Biochemist: The target is a YraN family protein from Vampirovibrio, possibly just one domain: MSQAGNQTGHRGEQIAQLFLRQKGFRIEALNWRWGKNGEIDLVVFHPEVKLLAFVEVKTRKSLAQGSPQEAVDQKKIHQILSLAEAYLSTHPVSADVSIRFDVIAIYFPGGAQPANITHIESAFTSNDA

The starting binder is an antibody Fv: VH: EVKLLESGPGLVAPSESLSITCTISGFSLEEDDVSWIRQPPGKGLEWLGVIDEKGKKYFNSLFKSRLSITRDNSKSQVFLEMDSLQTDDTAMYYCAKSIEWTLIDYWGQGTSVTVSS VL: EIVMTQSPKFMSTSIGDRVNITCKATQNVDFKLTWYQQKPGQSPQALIFLAFLRATGVPARFTGSGSGTDFTLTINNVKSEDLADYFCLQSENNRATFGSGTKLEIK

Backbone model:
Amino acid sequence: MSQAGNQTGHRGEQIAQLFLRQKGFRIEALNWRWGKNGEIDLVVFHPEVKLLAFVEVKTRKSLAQGSPQEAVDQKKIHQILSLAEAYLSTHPVSADVSIRFDVIAIYFPGGAQPANITHIESAFTSNDA
Amino acid sequence: EVKLLESGPGLVAPSESLSITCTISGFSLEEDDVSWIRQPPGKGLEWLGVIDEKGKKYFNSLFKSRLSITRDNSKSQVFLEMDSLQTDDTAMYYCAKSIEWTLIDYWGQGTSVTVSS
Amino acid sequence: EIVMTQSPKFMSTSIGDRVNITCKATQNVDFKLTWYQQKPGQSPQALIFLAFLRATGVPARFTGSGSGTDFTLTINNVKSEDLADYFCLQSENNRATFGSGTKLEIK
Repeated sequence: MSQAGNQTGHRGEQIAQLFLRQKGFRIEALNWRWGKNGEIDLVVFHPEVKLLAFVEVKTRKSLAQGSPQEAVDQKKIHQILSLAEAYLSTHPVSADVSIRFDVIAIYFPGGAQPANITHIESAFTSNDA
Repeated sequence: EVKLLESGPGLVAPSESLSITCTISGFSLEEDDVSWIRQPPGKGLEWLGVIDEKGKKYFNSLFKSRLSITRDNSKSQVFLEMDSLQTDDTAMYYCAKSIEWTLIDYWGQGTSVTVSS
Repeated sequence: EIVMTQSPKFMSTSIGDRVNITCKATQNVDFKLTWYQQKPGQSPQALIFLAFLRATGVPARFTGSGSGTDFTLTINNVKSEDLADYFCLQSENNRATFGSGTKLEIK
């Protein structure tokens, strides 16, 4: 599986990183992998709120509210939850740190120029799996 | 709270050197970058250079031969030195915090430097 | 060495107007362009990152567009507090260049 040839997806991940850093998050891991189980696009930590977020980055062609492209399917939710569990077992956090699963959707009309970014906080929880 | 404060000489004679200290708080020099910018009176902004979180330096090619940027992480200080000043080097000098791709998010208040014979 | 040409250099406008300020780069800078506002007597403040992304607290009437070599800052429904100098900044290849600036005055 190669992500090197997807320039729009790579640009989306770069934009998401800068967006989150501007909001006070620090990047803890980028494209974090565990064995053959896939990857988490971003793991970020906000020190003031003591929040660790696992972030899925999506590129999309629509700005419609509630767009299906902003939803994370059940298979991906299970994958992300499994990877997050592995991350936490190898990177323990103190008990006062909250865990959250977010989606960042970036709109690329025509595929080249980014035009909008949507940050969906708490896009799913372990109950959604 | 992120803060940057410039401290410089105020007045410098032509052909002399300039040294400005930027003292920072609210972030680590090992996490974010510090850029230097100047603004001549009544004119636009000129980017001078940056020192990144790993201590690597990048300079505006127009000024590179005259500039030095260094830091002392233990004192939370970044230093700008410029040689061979002329009267057109008179400007407000700023240090600024940036993240990747020179995304400057916090500016110091600036320190005025006058180059006069 | 990338040169940023900003226009206009000076603009006088009325409250409620729509204003466009442009920056042109001599080389492709992708989306790595930031817009700054500098009010009289103040340090600059970021308006738009990455050509399109509004900084926190910036009103929606400020929008950015463009990529590559041509970029536009649009101010819709100009207000008296928008009296300022405006600058673009490109940041390709770990270097940066400011545009020459646009002075916006309100009639």

Where do they meet?

Structural biologist: All structures and binding outcomes here are inferred by computation, not measured. Numbering is sequential along each chain; binder residues carry VH or VL, and the rest are the target's. VL Phe31, Phe49, Leu50 and Leu53 cover a helical surface comprising Arg11, Ile15, Leu18, Phe19 and Gln22. Around it, salt bridges join VL Asp30 to Arg11, VH Asp32 and Glu100 to Arg21, and VH Glu31 to Arg26. Each trial mutates the template, the best design so far.

Biochemist: What does VH E31Y with VL F52K do?

Structural biologist: The modelled interface deteriorates sharply. VH Glu31 pairs with Arg26 in the template, and VL Phe52 lies against Ile15, Ala115, Asn116 and Ile117. Lysine probably suits that largely nonpolar patch poorly, but the variant cannot be placed reliably, and either mutation could be responsible.

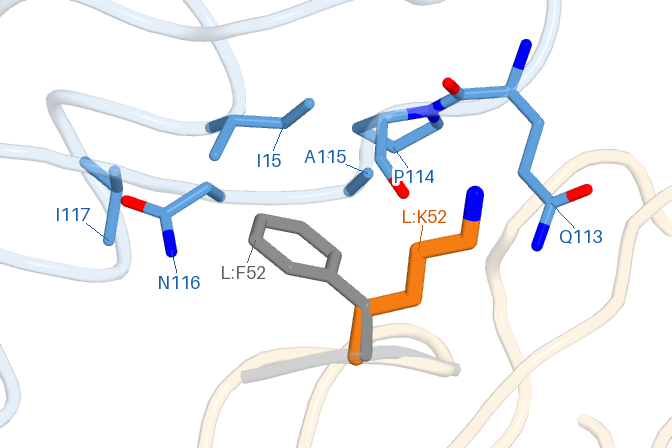
VL F52K overlaid on the earlier pose near Ile15, Ala115 and Ile117, with the old side chain gray, the new orange and target residues blue. In every panel, a dashed line is a polar contact in that particular model; a bond that most other predictions lack is treated as absent in the text.

Biochemist: And VL D30A, in CDR-L1?

Structural biologist: It is predicted to bind more weakly. Alanine gives up the Arg11 salt bridge and finds no lasting contact, suggesting that the carboxylate matters. VH Glu31 also loses Arg26, and VL Phe31 loses Ile15. The template stays.

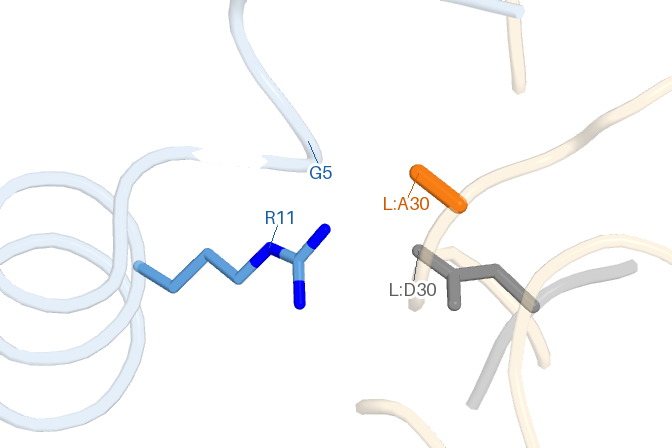
VL D30A beside Gly5 and Arg11.

Biochemist: How about VL F31L/L50V?

Structural biologist: That is predicted to be neutral, so neither is kept. VL Leu31 retains Arg11 and trades Ile15 for Phe108. In CDR-L2, VL Val50 only grazes Leu18, where leucine covers Ile15 and Leu18. Together, these smaller hydrophobic residues seem tolerated.

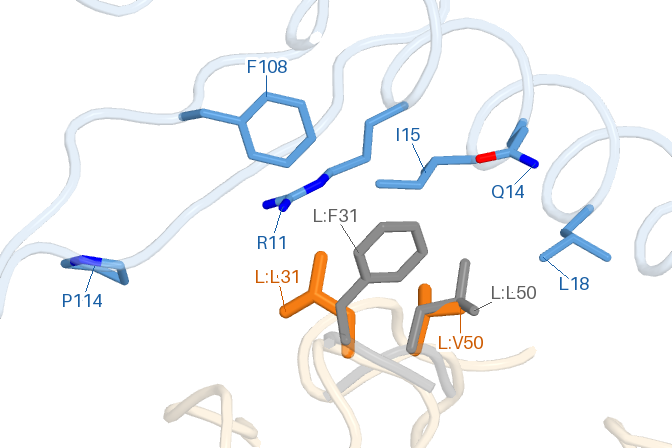
VL F31L/L50V among Arg11, Ile15, Leu18 and Phe108.

Biochemist: What comes of VH E100T with VL D30N?

Structural biologist: The pair is predicted to be strongly deleterious. Neutral side chains replace acids that pair with Arg21 and Arg11, respectively, and no dependable binding mode emerges. Lost charge complementarity is plausible, though the two effects cannot be separated.

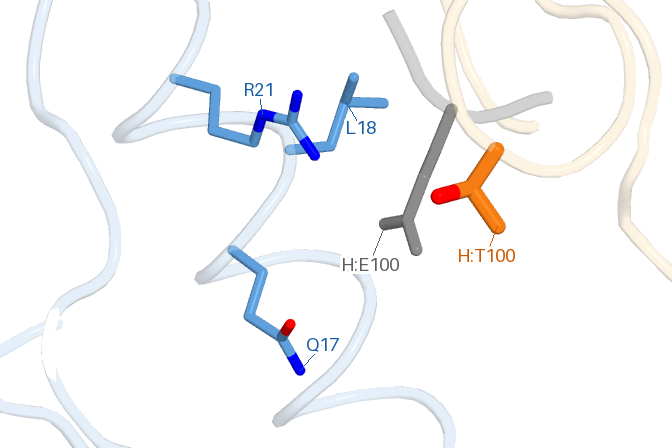
VH E100T near Gln17, Leu18 and Arg21.

Biochemist: And VH W101Q with VL D30W?

Structural biologist: This variant is predicted to bind far more weakly, and its placement is uncertain. VH Trp101, in CDR-H3, has no consistent target contact but might support its loop. Tryptophan at VL 30 adds bulk and removes the charge facing Arg11. The starting design remains the template.

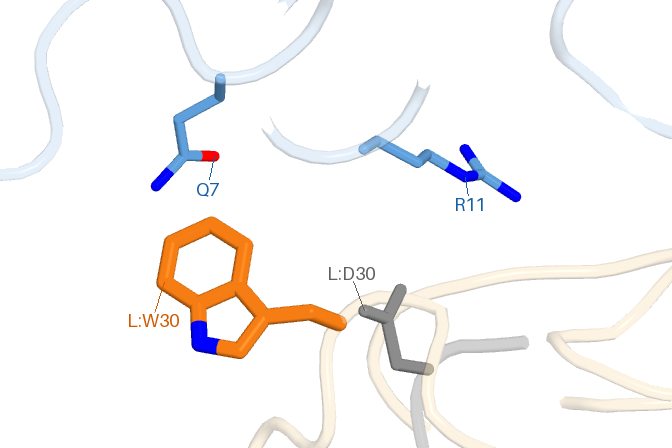
VL D30W beside Gln7 and Arg11.

Biochemist: What happens with VL F31I/N94K?

Structural biologist: The modelled interface improves, and both mutations enter the template. VL Ile31 touches Arg11 and Ile15 as phenylalanine does, while neither residue at VL 94, in CDR-L3, steadily engages the target. VL Arg54 and Thr56 gain backbone hydrogen bonds to Gln22, and VH Glu31 loses its salt bridge. The binder may settle differently, but neither mutation can take sole credit.

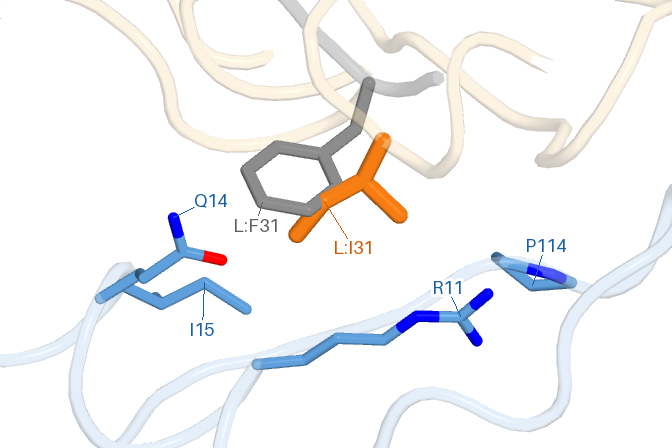
VL F31I with Arg11, Gln14, Ile15 and Pro114.

Biochemist: What about VH I99E with VL D30Y?

Structural biologist: The modelled interface deteriorates severely, leaving no trustworthy pose. VH Ile99, in CDR-H3, now only brushes Leu18 and Arg21. Glutamate might complement the arginine but would bring charge near the leucine, while tyrosine at VL 30 cannot keep the Arg11 salt bridge. Either could hurt.

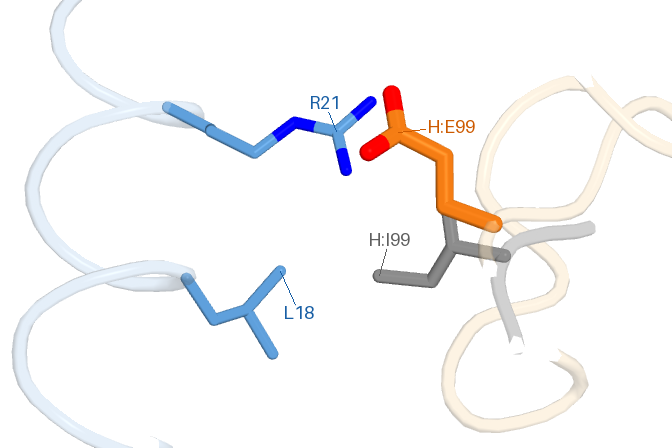
VH I99E overlaid on the earlier pose beside Leu18 and Arg21.

Biochemist: And VL R54M, in CDR-L2?

Structural biologist: It is predicted to be neutral and is not adopted. The hydrogen bond to Gln22 survives, presumably because it uses the binder's backbone, which methionine supplies equally well. VL Thr56 adds a hydrogen bond to Gln22 without evident benefit.

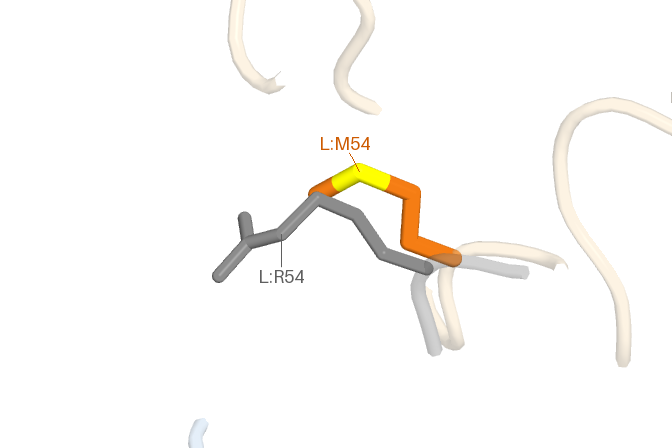
VL R54M, with no target residue close enough to draw.

Biochemist: How does VH I99V fare?

Structural biologist: Predicted binding is essentially unchanged, so isoleucine stays. The shorter valine still skims Arg21 but no longer reaches Leu18, apparently a cheap loss given how light that contact is. VL Asp30 gains a hydrogen bond to Gln7.

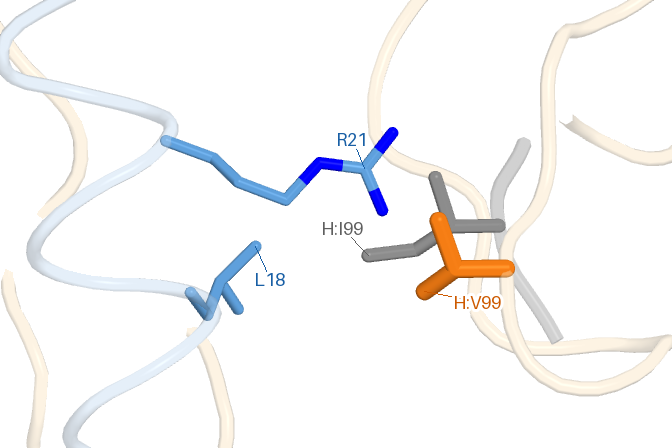
VH I99V next to Leu18 and Arg21.

Biochemist: What does VH D32F do in CDR-H1?

Structural biologist: It is predicted to be deleterious. The ring rests against Arg21 in place of a salt bridge. VH Glu31 regains Arg26 and forms a backbone hydrogen bond to Arg21, and the like-charged VH Lys97 no longer sits near Arg21. However, VL Ile31 loses Arg11 and VL Phe49 loses Leu18, and the losses seem to outweigh the gains.

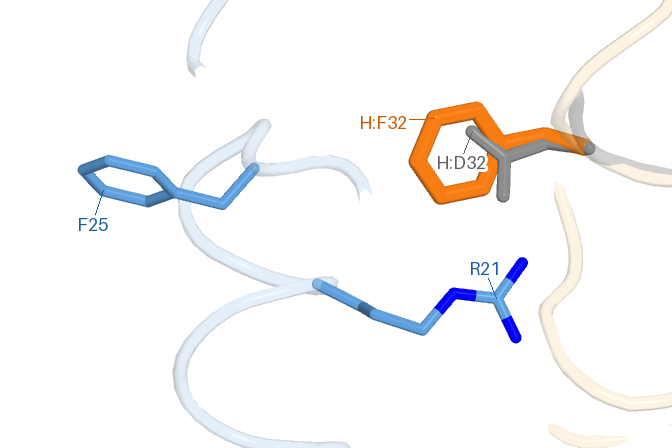
VH D32F near Arg21 and Phe25, with the old binder overlaid on the new pose.

Biochemist: And VL F52Y, in CDR-L2?

Structural biologist: This design is predicted to bind more tightly and becomes the template. Tyrosine keeps Ile15 and Ala115 and exchanges Asn116 for Phe108. VL Leu53 gains Ile117, VL Thr63 meets Pro114 and VL Asp30 hydrogen-bonds to Gln7, although VL Gly66 loses a backbone hydrogen bond with Gly111. The ring probably preserves nonpolar packing while its hydroxyl adjusts the fit.

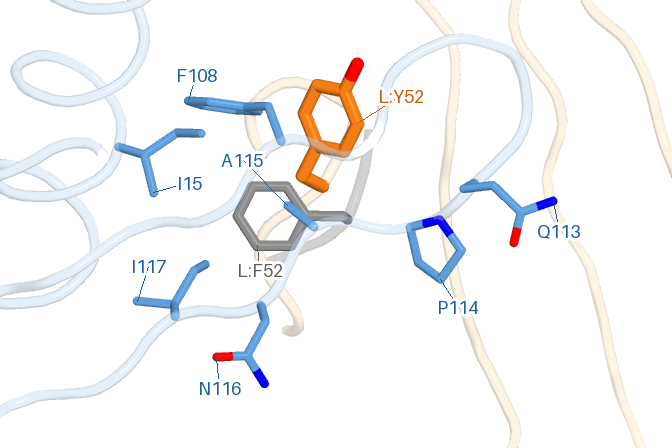
VL F52Y among Ile15, Phe108, Ala115 and Asn116.

Biochemist: What follows from VH D32W with VL L53K?

Structural biologist: Much weaker binding is predicted, with no reliable arrangement of the complex. Tryptophan removes an acid facing Arg21, and lysine replaces a CDR-L2 leucine nestled among Ile15, Leu18, Phe19 and Ile117. Burying charge there is probably costly, but this trial does not isolate it.

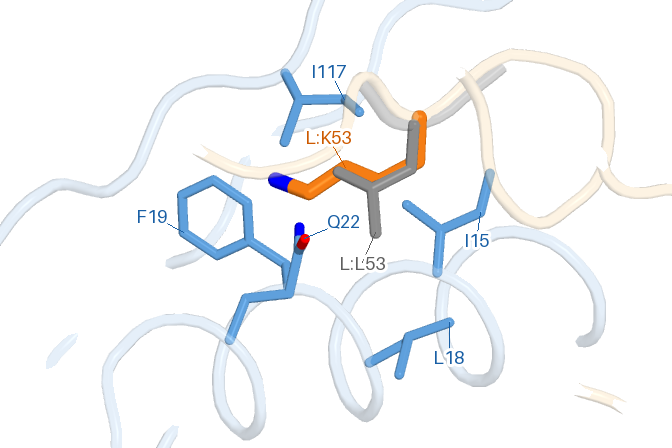
VL L53K overlaid on the earlier pose among Ile15, Leu18, Phe19 and Ile117.

Biochemist: How about VH L103A with VL I31M?

Structural biologist: The modelled interface deteriorates, so the template stands. Alanine loses the contact that VH Leu103 makes from CDR-H3 to Leu18. VL Met31 keeps Arg11 and Ile15 and adds Gln14, while VL Asp30 loses Gln7. Reduced packing or methionine's flexibility could contribute.

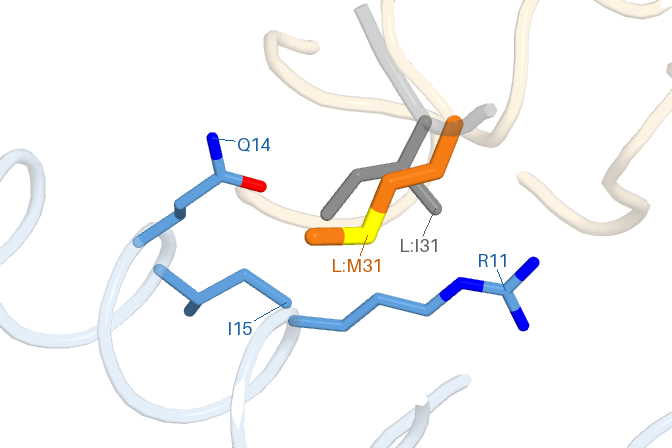
VL I31M against Arg11, Gln14 and Ile15.

Biochemist: And VH D52T/T102P?

Structural biologist: The pair is predicted to be beneficial and is carried forward. Neither position, in CDR-H2 and CDR-H3 respectively, holds a target contact before or after, so direct contacts do not explain it. VH Ile99 now packs against Leu18 and makes a backbone hydrogen bond to Arg21, and VH Lys97 no longer crowds that arginine with like charge. Meanwhile VH Asp32 loses its salt bridge and VH Leu103 leaves Leu18. Proline may reshape the loop, but its role is not isolated.

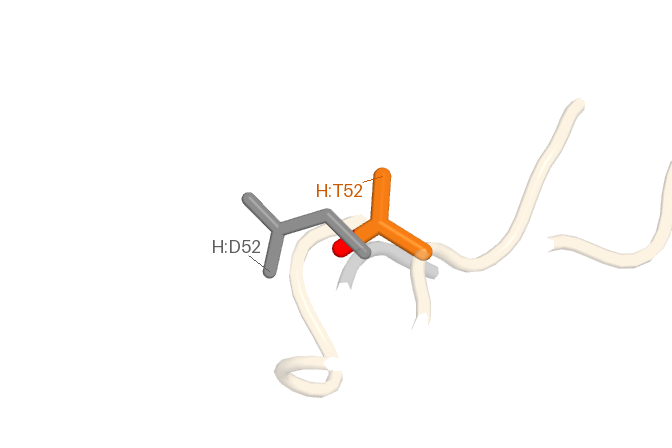
VH D52T, with no target residue near enough to show.

Biochemist: What does VL L53F do?

Structural biologist: It is predicted to bind far more weakly. Leucine contacts Leu18, Phe19 and Ile117; phenylalanine meets Ile15, Ile106, Phe108, Ala115 and Ile117 in a shifted pose. VH Asp32 recovers its salt bridge, but VL Asp30 loses packing against Arg11, VL Ile31 trades Ile15 for Phe108, and VL Phe49 trades Gln22 for Phe19. The larger ring seems to push the binder out of register.

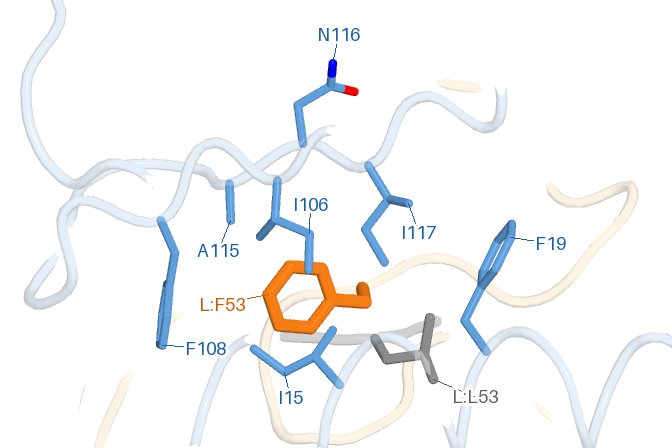
VL L53F among Ile15, Phe19, Ile106, Phe108 and Ile117.

Biochemist: Which design is best overall?

Structural biologist: The one with VH D52T/T102P and VL F31I/F52Y/N94K, which has a confidently modelled interface and is predicted to bind far more tightly than the start: VH: EVKLLESGPGLVAPSESLSITCTISGFSLEEDDVSWIRQPPGKGLEWLGVITEKGKKYFNSLFKSRLSITRDNSKSQVFLEMDSLQTDDTAMYYCAKSIEWPLIDYWGQGTSVTVSS VL: EIVMTQSPKFMSTSIGDRVNITCKATQNVDIKLTWYQQKPGQSPQALIFLAYLRATGVPARFTGSGSGTDFTLTINNVKSEDLADYFCLQSENKRATFGSGTKLEIK

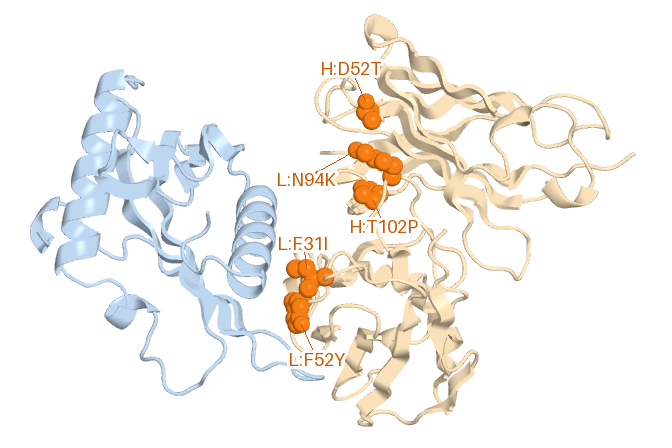
The whole final complex, with the target pale blue, the binder pale orange and side chains differing from the start as orange spheres.

Biochemist: So what does this target want from a binder?

Structural biologist: The predictions favor hydrophobic cover for Ile15, Leu18 and Phe19, mostly from VL Ile31, Phe49, Leu50, Tyr52 and Leu53. Tyrosine is preferred to phenylalanine at VL 52, where it reaches Phe108, and leucine to phenylalanine at VL 53. They also favor aspartate at VL 30, facing Arg11. Backbone hydrogen bonds link VH Ile99 to Arg21 and VL Arg54 and Thr56 to Gln22, while framework residues VL Thr63 and Ser65 meet the target loop from Ala112 to Pro114.

The salt bridges from VH Glu31 and Asp32 appear dispensable. The predictions argue against removing the acid at VL 30, placing aromatic rings at VH 32 or VL 53 and, less certainly because those mutations come paired, introducing charge at VL 52, VL 53 or VH 99.